The target was the PTS transporter subunit EIIB from an unclassified Cellulomonas: MTEVDAARVADALLAAVGGVGNIALLTRCWARLRFELVNPDAVDRDAVSAVPEVVLGVHQHGQFQVVLRAGLLETFAALENLLLQPRPAQDRRDEDAPYER

The starting binder was a nanobody, numbered here sequentially rather than by an antibody scheme: QVQLQESGGGLVQAGGSLRLSCAASGQTSGIDSMGWFRQAPGKEREFVALIIWSSGRAYYADSVQGRFTISRDNAETTVYLQMNSLKPEDTAVYYCAADGPNPYNPRAFDDYWGQGTQVTVSS

Folding the sequences together gives this model.
């Protein structure tokens, strides 16, 4: 029973990287969550390391990056939900989601 | 676009060693990292090892730390996984993976996966 609790992991990581207001962009790749942070020094490295699902966290390429042992896609989706960002309107803004702080 | 080809899998006795190779071809100049995942039957695909291409820094899952070593050959864009002290629990299909910025949207990353190579460790 090693099911990843993606909601718990996402909550812990969000707090550890300085909260919603500190995340300029969240992306991911095959092994890593990739946080572009407003203030990279706000990362609580001890809090990141305390999450059992985290293999490592490192600053590189202008990002804070977190490797998870499993559950990357589920955790990424949970983080996206916590960010509650409307899609950027590139060419059109006729269907903006209600903006909510 | 990047293509990945694994080799080196096989059957080995517990306590033995194997070396996996993964050669990248295509547009390899954009690769940011390469590494290995593995998947045993009925289990989730799990992280094994990662090497950051620019620095050569390597990172490992706890379950393989001290037994496995990832390394690279920059000239051929090839990554290796030296697996020592193998256990039956290491039995899995091992997948090579790579990533790099999407050439048409550099804030996005493309992932590339190999076909996998079977490693079987007998007791």
């Amino acid at each position: 029973m090693t099911e990843v609790d993606a909601a718990r992991v996402a909550d812990a990581l969000l707090a550890a990287v300085g909260g919603v207001g500190n995340i300029a962009l969240l992306t991911r790749c095959w092994a890593r969550l990739r946080f572009e942070l407003v203030n990279p020094d706000a990362v609580d490295r001890d809090a990141v390391s305390a999450v059992p699902e985290v293999v490592l966290g490192v600053h590189q390429h202008g990002q804070f990056q977190v490797v998870l042992r499993a559950g990357l896609l589920e955790t990424f989706a949970a983080l996206e939900n916590l960010l509650l960002q409307p899609r950027p309107a590139q060419d059109r803004r006729d269907e903006d989601a209600p903006y909510e702080r | 676009q990047v293509q990945l080809q694994e080799s080196g899998g096989g059957l080995v006795q517990a306590g033995g060693s194997l070396r996996l190779s993964c050669a990248a071809s295509g547009q390899t100049s954009g690769i940011d990292s390469m590494g290995w995942f593995r998947q045993a039957p009925g289990k989730e695909r799990e992280f094994v090892a990662l090497i950051i291409w620019s620095s050569g820094r390597a990172y490992y899952a706890d379950s393989v730390q001290g037994r496995f070593t990832i390394s690279r050959d920059n000239a051929e864009t090839t990554v290796y996984l030296q697996m020592n002290s193998l256990k039956p629990e290491d039995t899995a299909v091992y997948y090579c993976a790579a990533d790099g910025p999407n050439p048409y949207n550099p804030r996005a990353f493309d992932d590339y996966w190999g076909q996998g190579t079977q490693v079987t460790v007998s007791s």

The site was a target loop bearing Trp30 and Arg32, together with the neighbouring strands. Binder Phe37, Leu50, Ala97 and Trp113 surrounded that tryptophan, while binder Asp32, Asp99 and Asp111 paired with nearby target arginines. All structures and outcomes described here were computed predictions, unverified by experiment. Each candidate was built on, and compared with, the best design so far, called the reference.

The Arg107Phe+Asp111Ser variant was predicted to be a far weaker binder than the starting reference. In CDR3, Arg107 had formed a salt bridge with target Glu36, and Asp111 another with target Arg28. The candidate could not be placed reliably, but losing both charge pairs was a plausible cause.

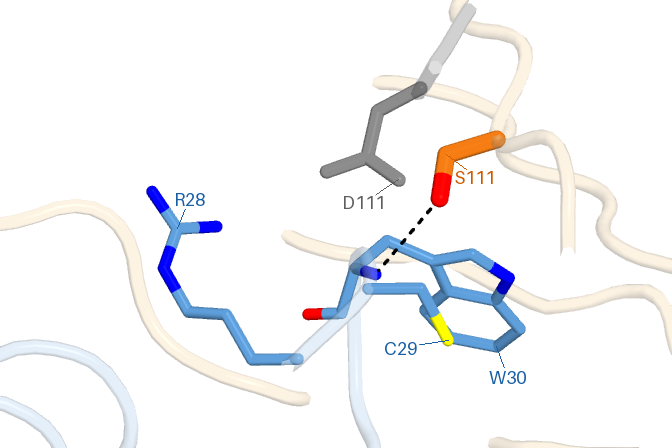
Asp111Ser beside target Arg28, Cys29 and Trp30, with the old side chain gray, the new one orange and target residues blue. Here and below, any dashes link polar atoms that lie close in one sampled model; the description keeps to bonds found in a majority of the models.

The Asp32Leu+Tyr59Pro mutations compromised predicted affinity. Binder Asp32 had paired with target Arg32 and Arg34, and Tyr59 had rested against target Leu56 and Val58. No dependable complex emerged; leucine's lack of charge or proline's strain on CDR2 could have been responsible.

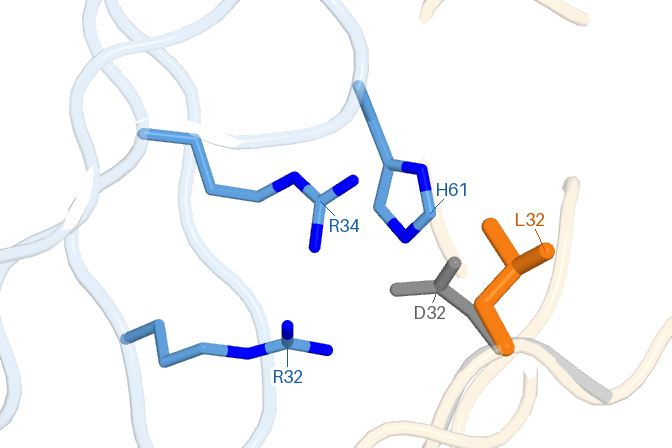
Asp32Leu overlaid on the earlier pose, near target Arg32, Arg34 and His61.

According to the structural model, Arg107Tyr+Asp111Asn greatly decreased binding and left the nanobody's placement uncertain. Both replacements could form hydrogen bonds, which suggested that polarity alone could not stand in for the two salt bridges.

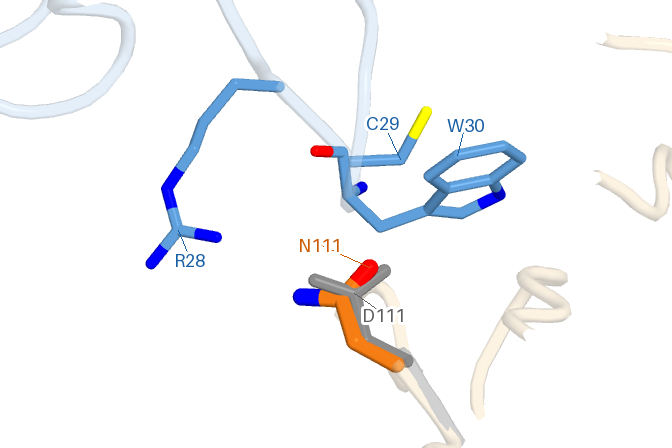
Asp111Asn overlaid on the earlier pose, near target Arg28, Cys29 and Trp30.

Adding Phe109Leu was expected to make binding weaker. The CDR3 phenylalanine had lain against target Arg34. Branched leucine perhaps fitted that surface less well, though there was no trustworthy structure to check.

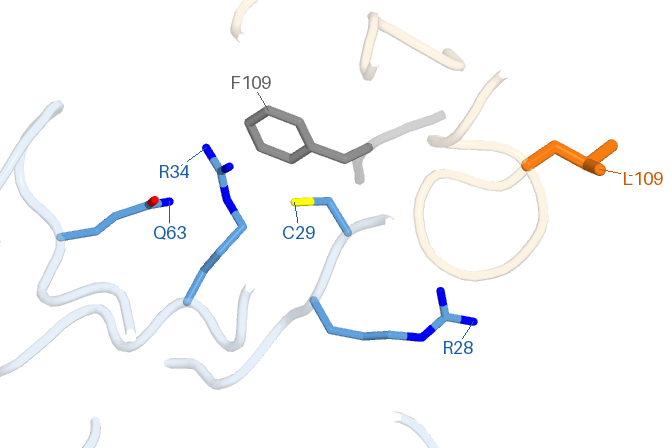
Phe109Leu overlaid on the earlier pose, among target Arg28, Cys29, Arg34 and Gln63.

For Ser33Thr+Phe109Ala, the computed verdict was beneficial, and this candidate became the reference. In CDR1, Thr33 kept serine's hydrogen bond to target Arg32 but traded the one to Trp30 for packing against target Trp30 and Ala31, plausibly through its extra methyl group. Ala109 still touched target Arg34. The nanobody also shifted, with its Asp32 exchanging a salt bridge to target Arg32 for a backbone hydrogen bond. Neither mutation could be credited alone.

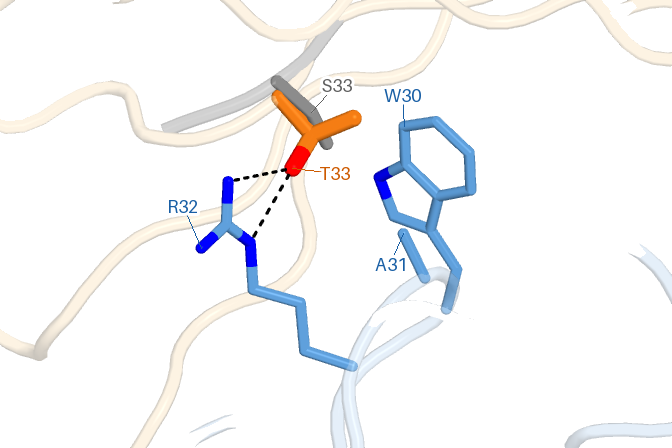
Ser33Thr near target Trp30, Ala31 and Arg32, with the old binder overlaid on the new pose.

The Ala97Ser+Gly100Ser variant was modelled as a far weaker binder, with no settled placement. In CDR3, Ala97 had sat against target Trp30, while Gly100 had only grazed target Arg34. Burying a hydroxyl beside the tryptophan may have been costly.

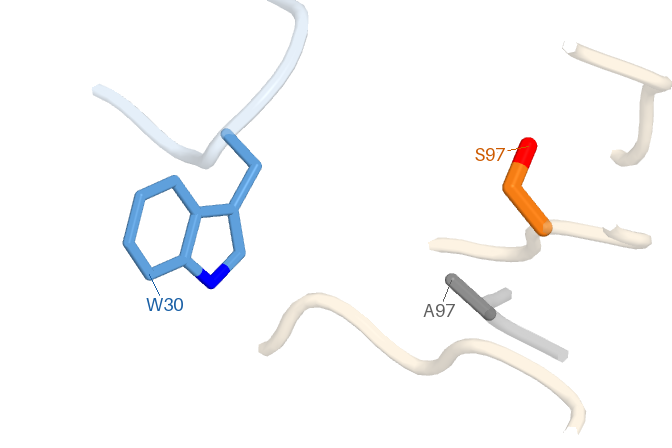
Ala97Ser beside target Trp30.

The Pro101Arg mutation left predicted affinity about the same and was not kept. The CDR3 arginine preserved proline's packing against target His61 and added a hydrogen bond to it, while binder Asp99 gained a salt bridge to target Arg34. The contacts did not explain why this brought no benefit.

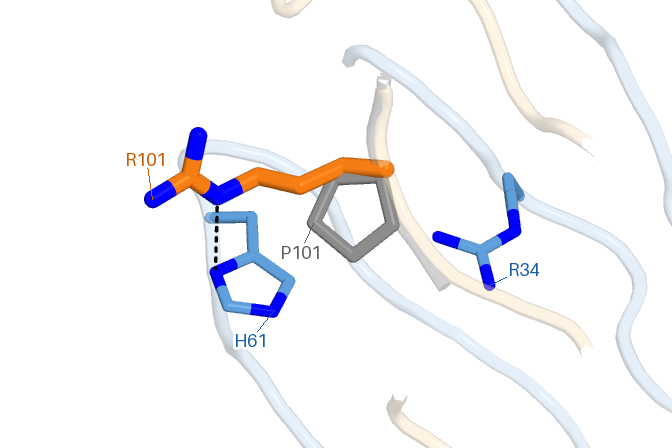
Pro101Arg beside target Arg34 and His61.

In the model, Asp32Gly+Asp111Val sharply decreased binding and gave no reliable complex. Binder Asp32 had engaged target Arg32, Arg34, Gln60 and His61, and Asp111 had hydrogen-bonded to the backbone of target Trp30. Neither glycine nor valine offered a polar side chain, which probably mattered on this arginine-rich surface.

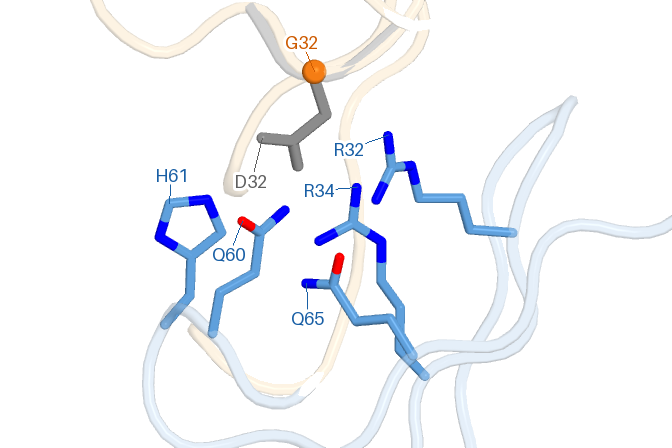
Asp32Gly overlaid on the earlier pose, near target Arg32, Arg34, Gln60 and His61.

Adding Leu50Tyr+Gly100Val was expected to make binding much tighter, and both mutations entered the reference. In CDR2, Tyr50 retained leucine's contact with target Trp30 and also reached target Val67, whereas Val100 made no consistent contact. The nanobody shifted again, restoring the Asp32 salt bridge to target Arg32 and the Thr33 hydrogen bond to target Trp30, but losing the bridge to target Arg34. The larger ring probably filled the interface better, although valine may have helped by shaping CDR3.

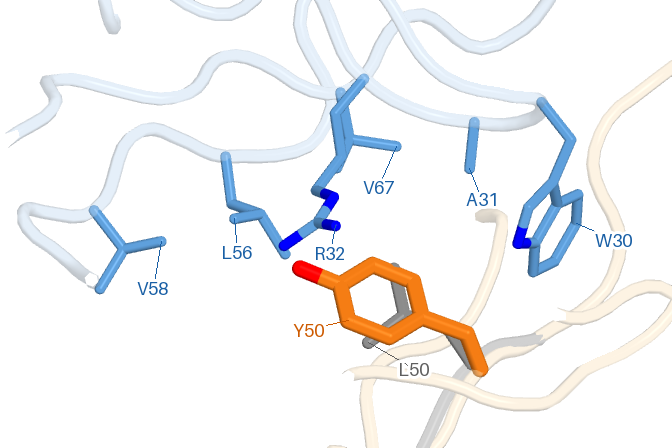
Leu50Tyr near target Trp30, Arg32 and Val67, with the old binder overlaid on the new pose.

For Ala98Pro+Asp110Ile, the computed verdict was strongly detrimental, and the binding geometry was unresolved. Ala98 had merely brushed target Trp30, and Asp110 had no steady partner on the target. Direct contacts explained little; a disturbed CDR3 conformation was one possibility.

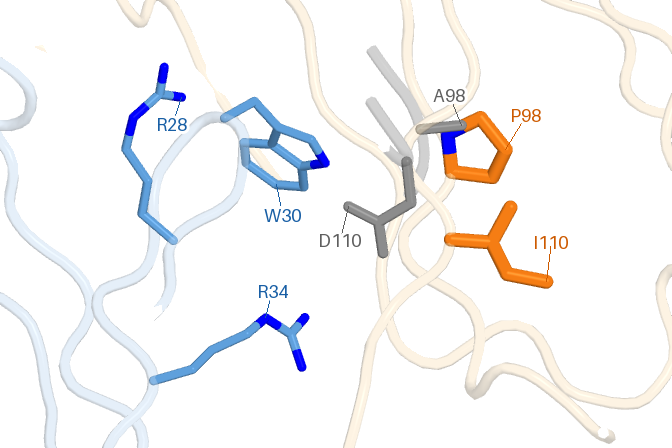
Ala98Pro+Asp110Ile with target Arg28, Trp30 and Arg34.

The Tyr50Lys+Ala98Asn variant was predicted to bind far more weakly and could not be positioned with confidence. Lysine put a charge where a ring had met target Trp30 and Val67, probably a poor match, though asparagine at the base of CDR3 could also have contributed.

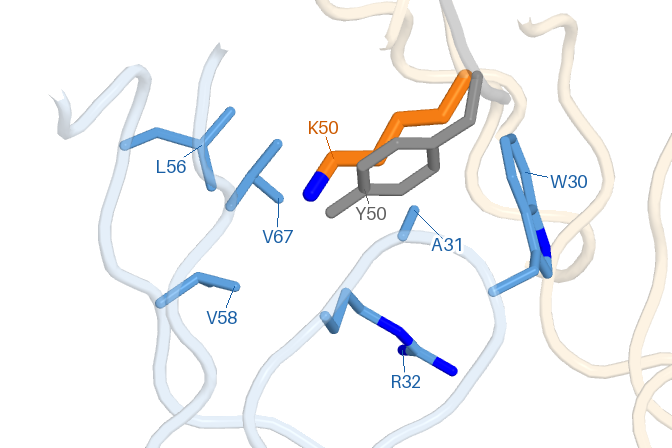
Tyr50Lys overlaid on the earlier pose, near target Trp30, Arg32 and Val67.

The Tyr50Phe+Ala97Pro mutations severely compromised predicted affinity. Both new residues still met target Trp30, and Phe50 also touched target Arg32 and Val67. Farther away, framework Glu44 lost contacts with target Met1 and Ala70, and framework Asp62 lost its salt bridge to target Arg69. Either the missing hydroxyl or proline's backbone constraint might have altered how the nanobody sat.

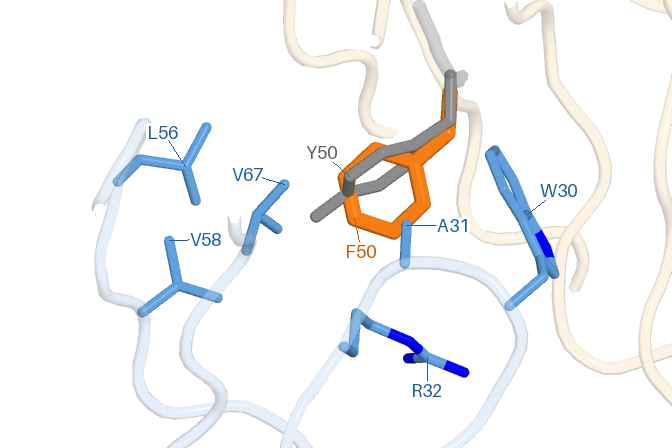
Tyr50Phe near target Trp30, Arg32 and Val67.

According to the structural model, Ile52Val increased binding, and it was carried into the reference. This CDR2 side chain lost one carbon yet lay against target Gln60 as before. The contacts therefore left the improvement unexplained.

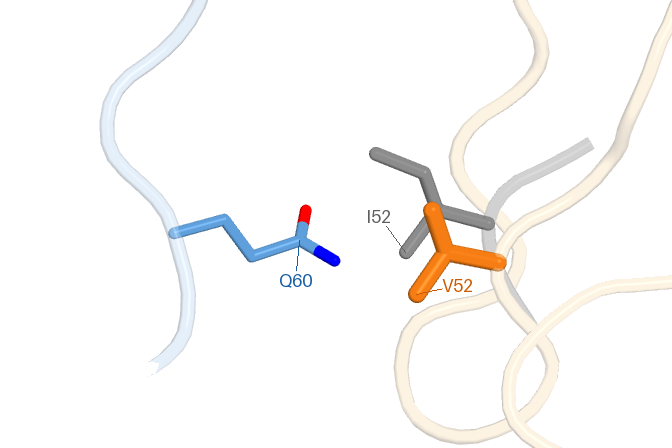
Ile52Val beside target Gln60.

Adding Ala97Ser+Ala98Pro was expected to make binding much weaker, and no convincing complex formed. Both alanines had been near target Trp30, where a hydroxyl or a constrained backbone could have spoiled the fit. Each mutation had appeared in an unfavourable pair before, but neither had been isolated.

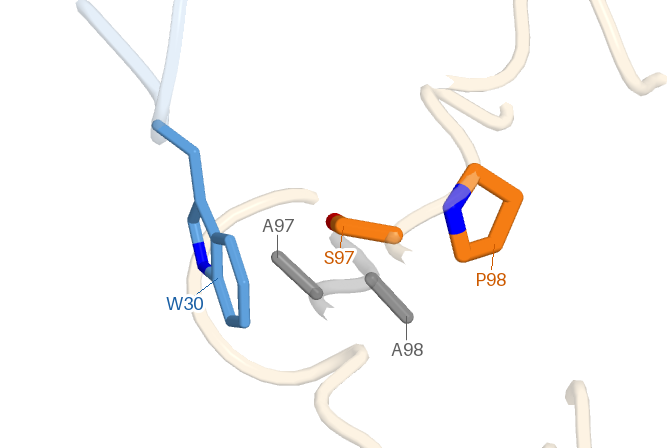
Ala97Ser+Ala98Pro beside target Trp30.

For Asp32Glu, the computed verdict was strongly detrimental. The charge was conserved, but the salt bridge moved from target Arg32 to Arg34. Binder Phe47 also lost contact with target Trp30, and binder Ala109 with target Cys29. Side-chain length apparently mattered here, even with the charge intact.

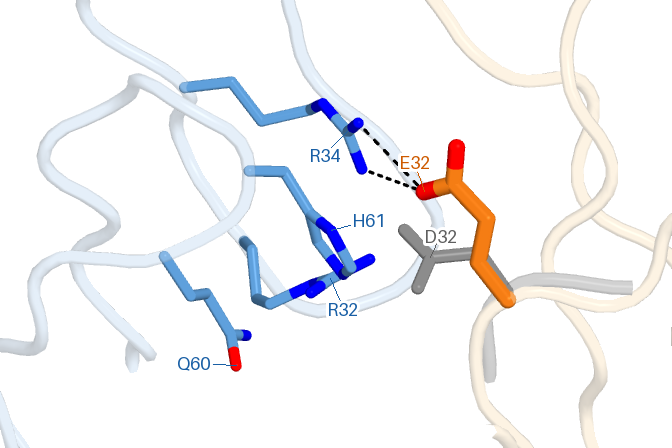
Asp32Glu among target Arg32, Arg34, Gln60 and His61.

The Asp99Ser+Ala109Tyr variant was modelled as a far weaker binder. Asp99 had paired with target Arg32 and pressed against target Cys29 and Trp30; serine lost the salt bridge and scarcely reached the other two. Tyr109 added packing and a hydrogen bond to target Arg34, but these seemingly failed to compensate, and its bulk may have carried its own cost.

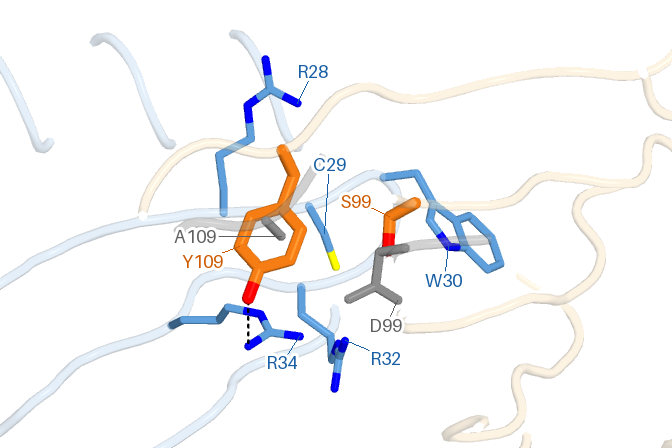
Asp99Ser+Ala109Tyr near target Cys29, Trp30, Arg32 and Arg34.

The Ala97Leu mutation greatly compromised predicted affinity and left no credible placement. Alanine had already been touching target Trp30, so a larger side chain probably took up space that the tryptophan needed.

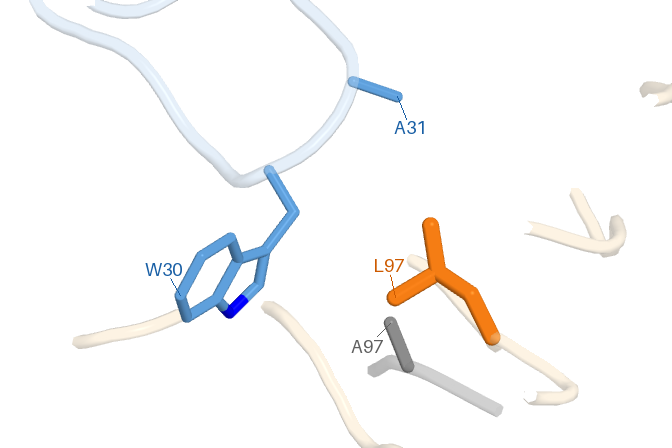
Ala97Leu beside target Trp30 and Ala31.

In the model, Arg107Thr decreased binding. Arginine had lain against target Leu25, paired with target Glu36 and made a backbone hydrogen bond with target Arg34. Threonine only skimmed target Leu25 and Thr27, suggesting that both reach and positive charge had been useful.

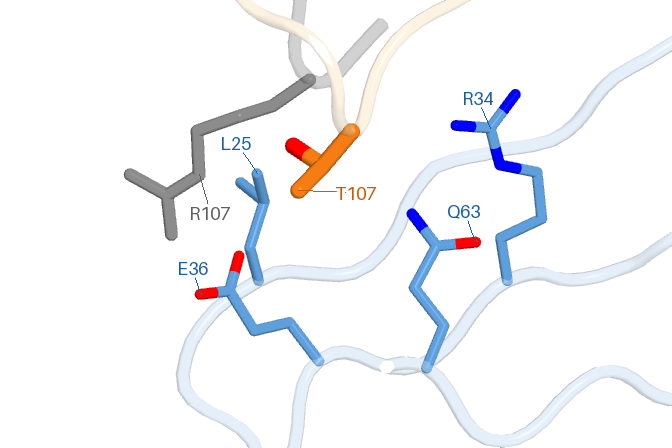
Arg107Thr among target Leu25, Arg34, Glu36 and Gln63.

Adding Ala97Gly was expected to make little difference to binding, and the reference stayed unchanged. Glycine hardly reached target Trp30, and binder Phe47 lost contact with target Trp30 and Ala31, while binder Asp99 gained a hydrogen bond to the tryptophan. Position 97 apparently tolerated spare room much better than extra bulk.

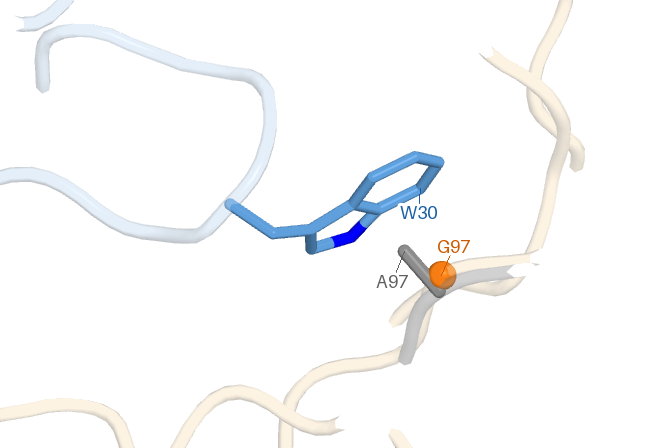
Ala97Gly beside target Trp30.

The best design overall, predicted to bind far better than the start, carried Ser33Thr+Leu50Tyr+Ile52Val+Gly100Val+Phe109Ala: QVQLQESGGGLVQAGGSLRLSCAASGQTSGIDTMGWFRQAPGKEREFVAYIVWSSGRAYYADSVQGRFTISRDNAETTVYLQMNSLKPEDTAVYYCAADVPNPYNPRAADDYWGQGTQVTVSS

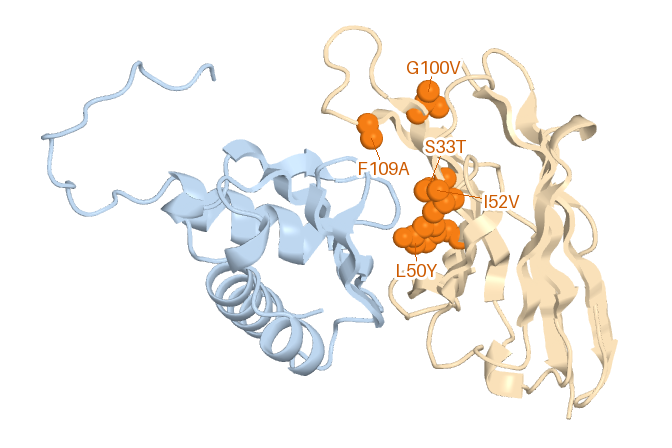
The final complex, with the target pale blue, the binder pale orange and side chains that differ from the start as orange spheres.

Taken together, the predictions favoured a binder that enclosed target Trp30 without crowding it: framework phenylalanines at 37 and 47, threonine at 33, tyrosine at 50, and alanine or glycine at 97. Valine was preferred to isoleucine at 52. Thr33 with Ala109, and Tyr50 with Val100, were supported only as pairs.

Around that core, the predictions favoured matched charges: binder aspartates at 32 and 99 facing target Arg32, aspartate at 111 facing target Arg28, and arginine at 107 facing target Glu36. They argued against lengthening Asp32, shortening Arg107 to threonine, or placing leucine at 97 or 109. On the less direct evidence of paired mutations, they also disfavoured removing the interface aspartates, putting a charge at 50, and introducing proline or polar side chains at 97 and 98.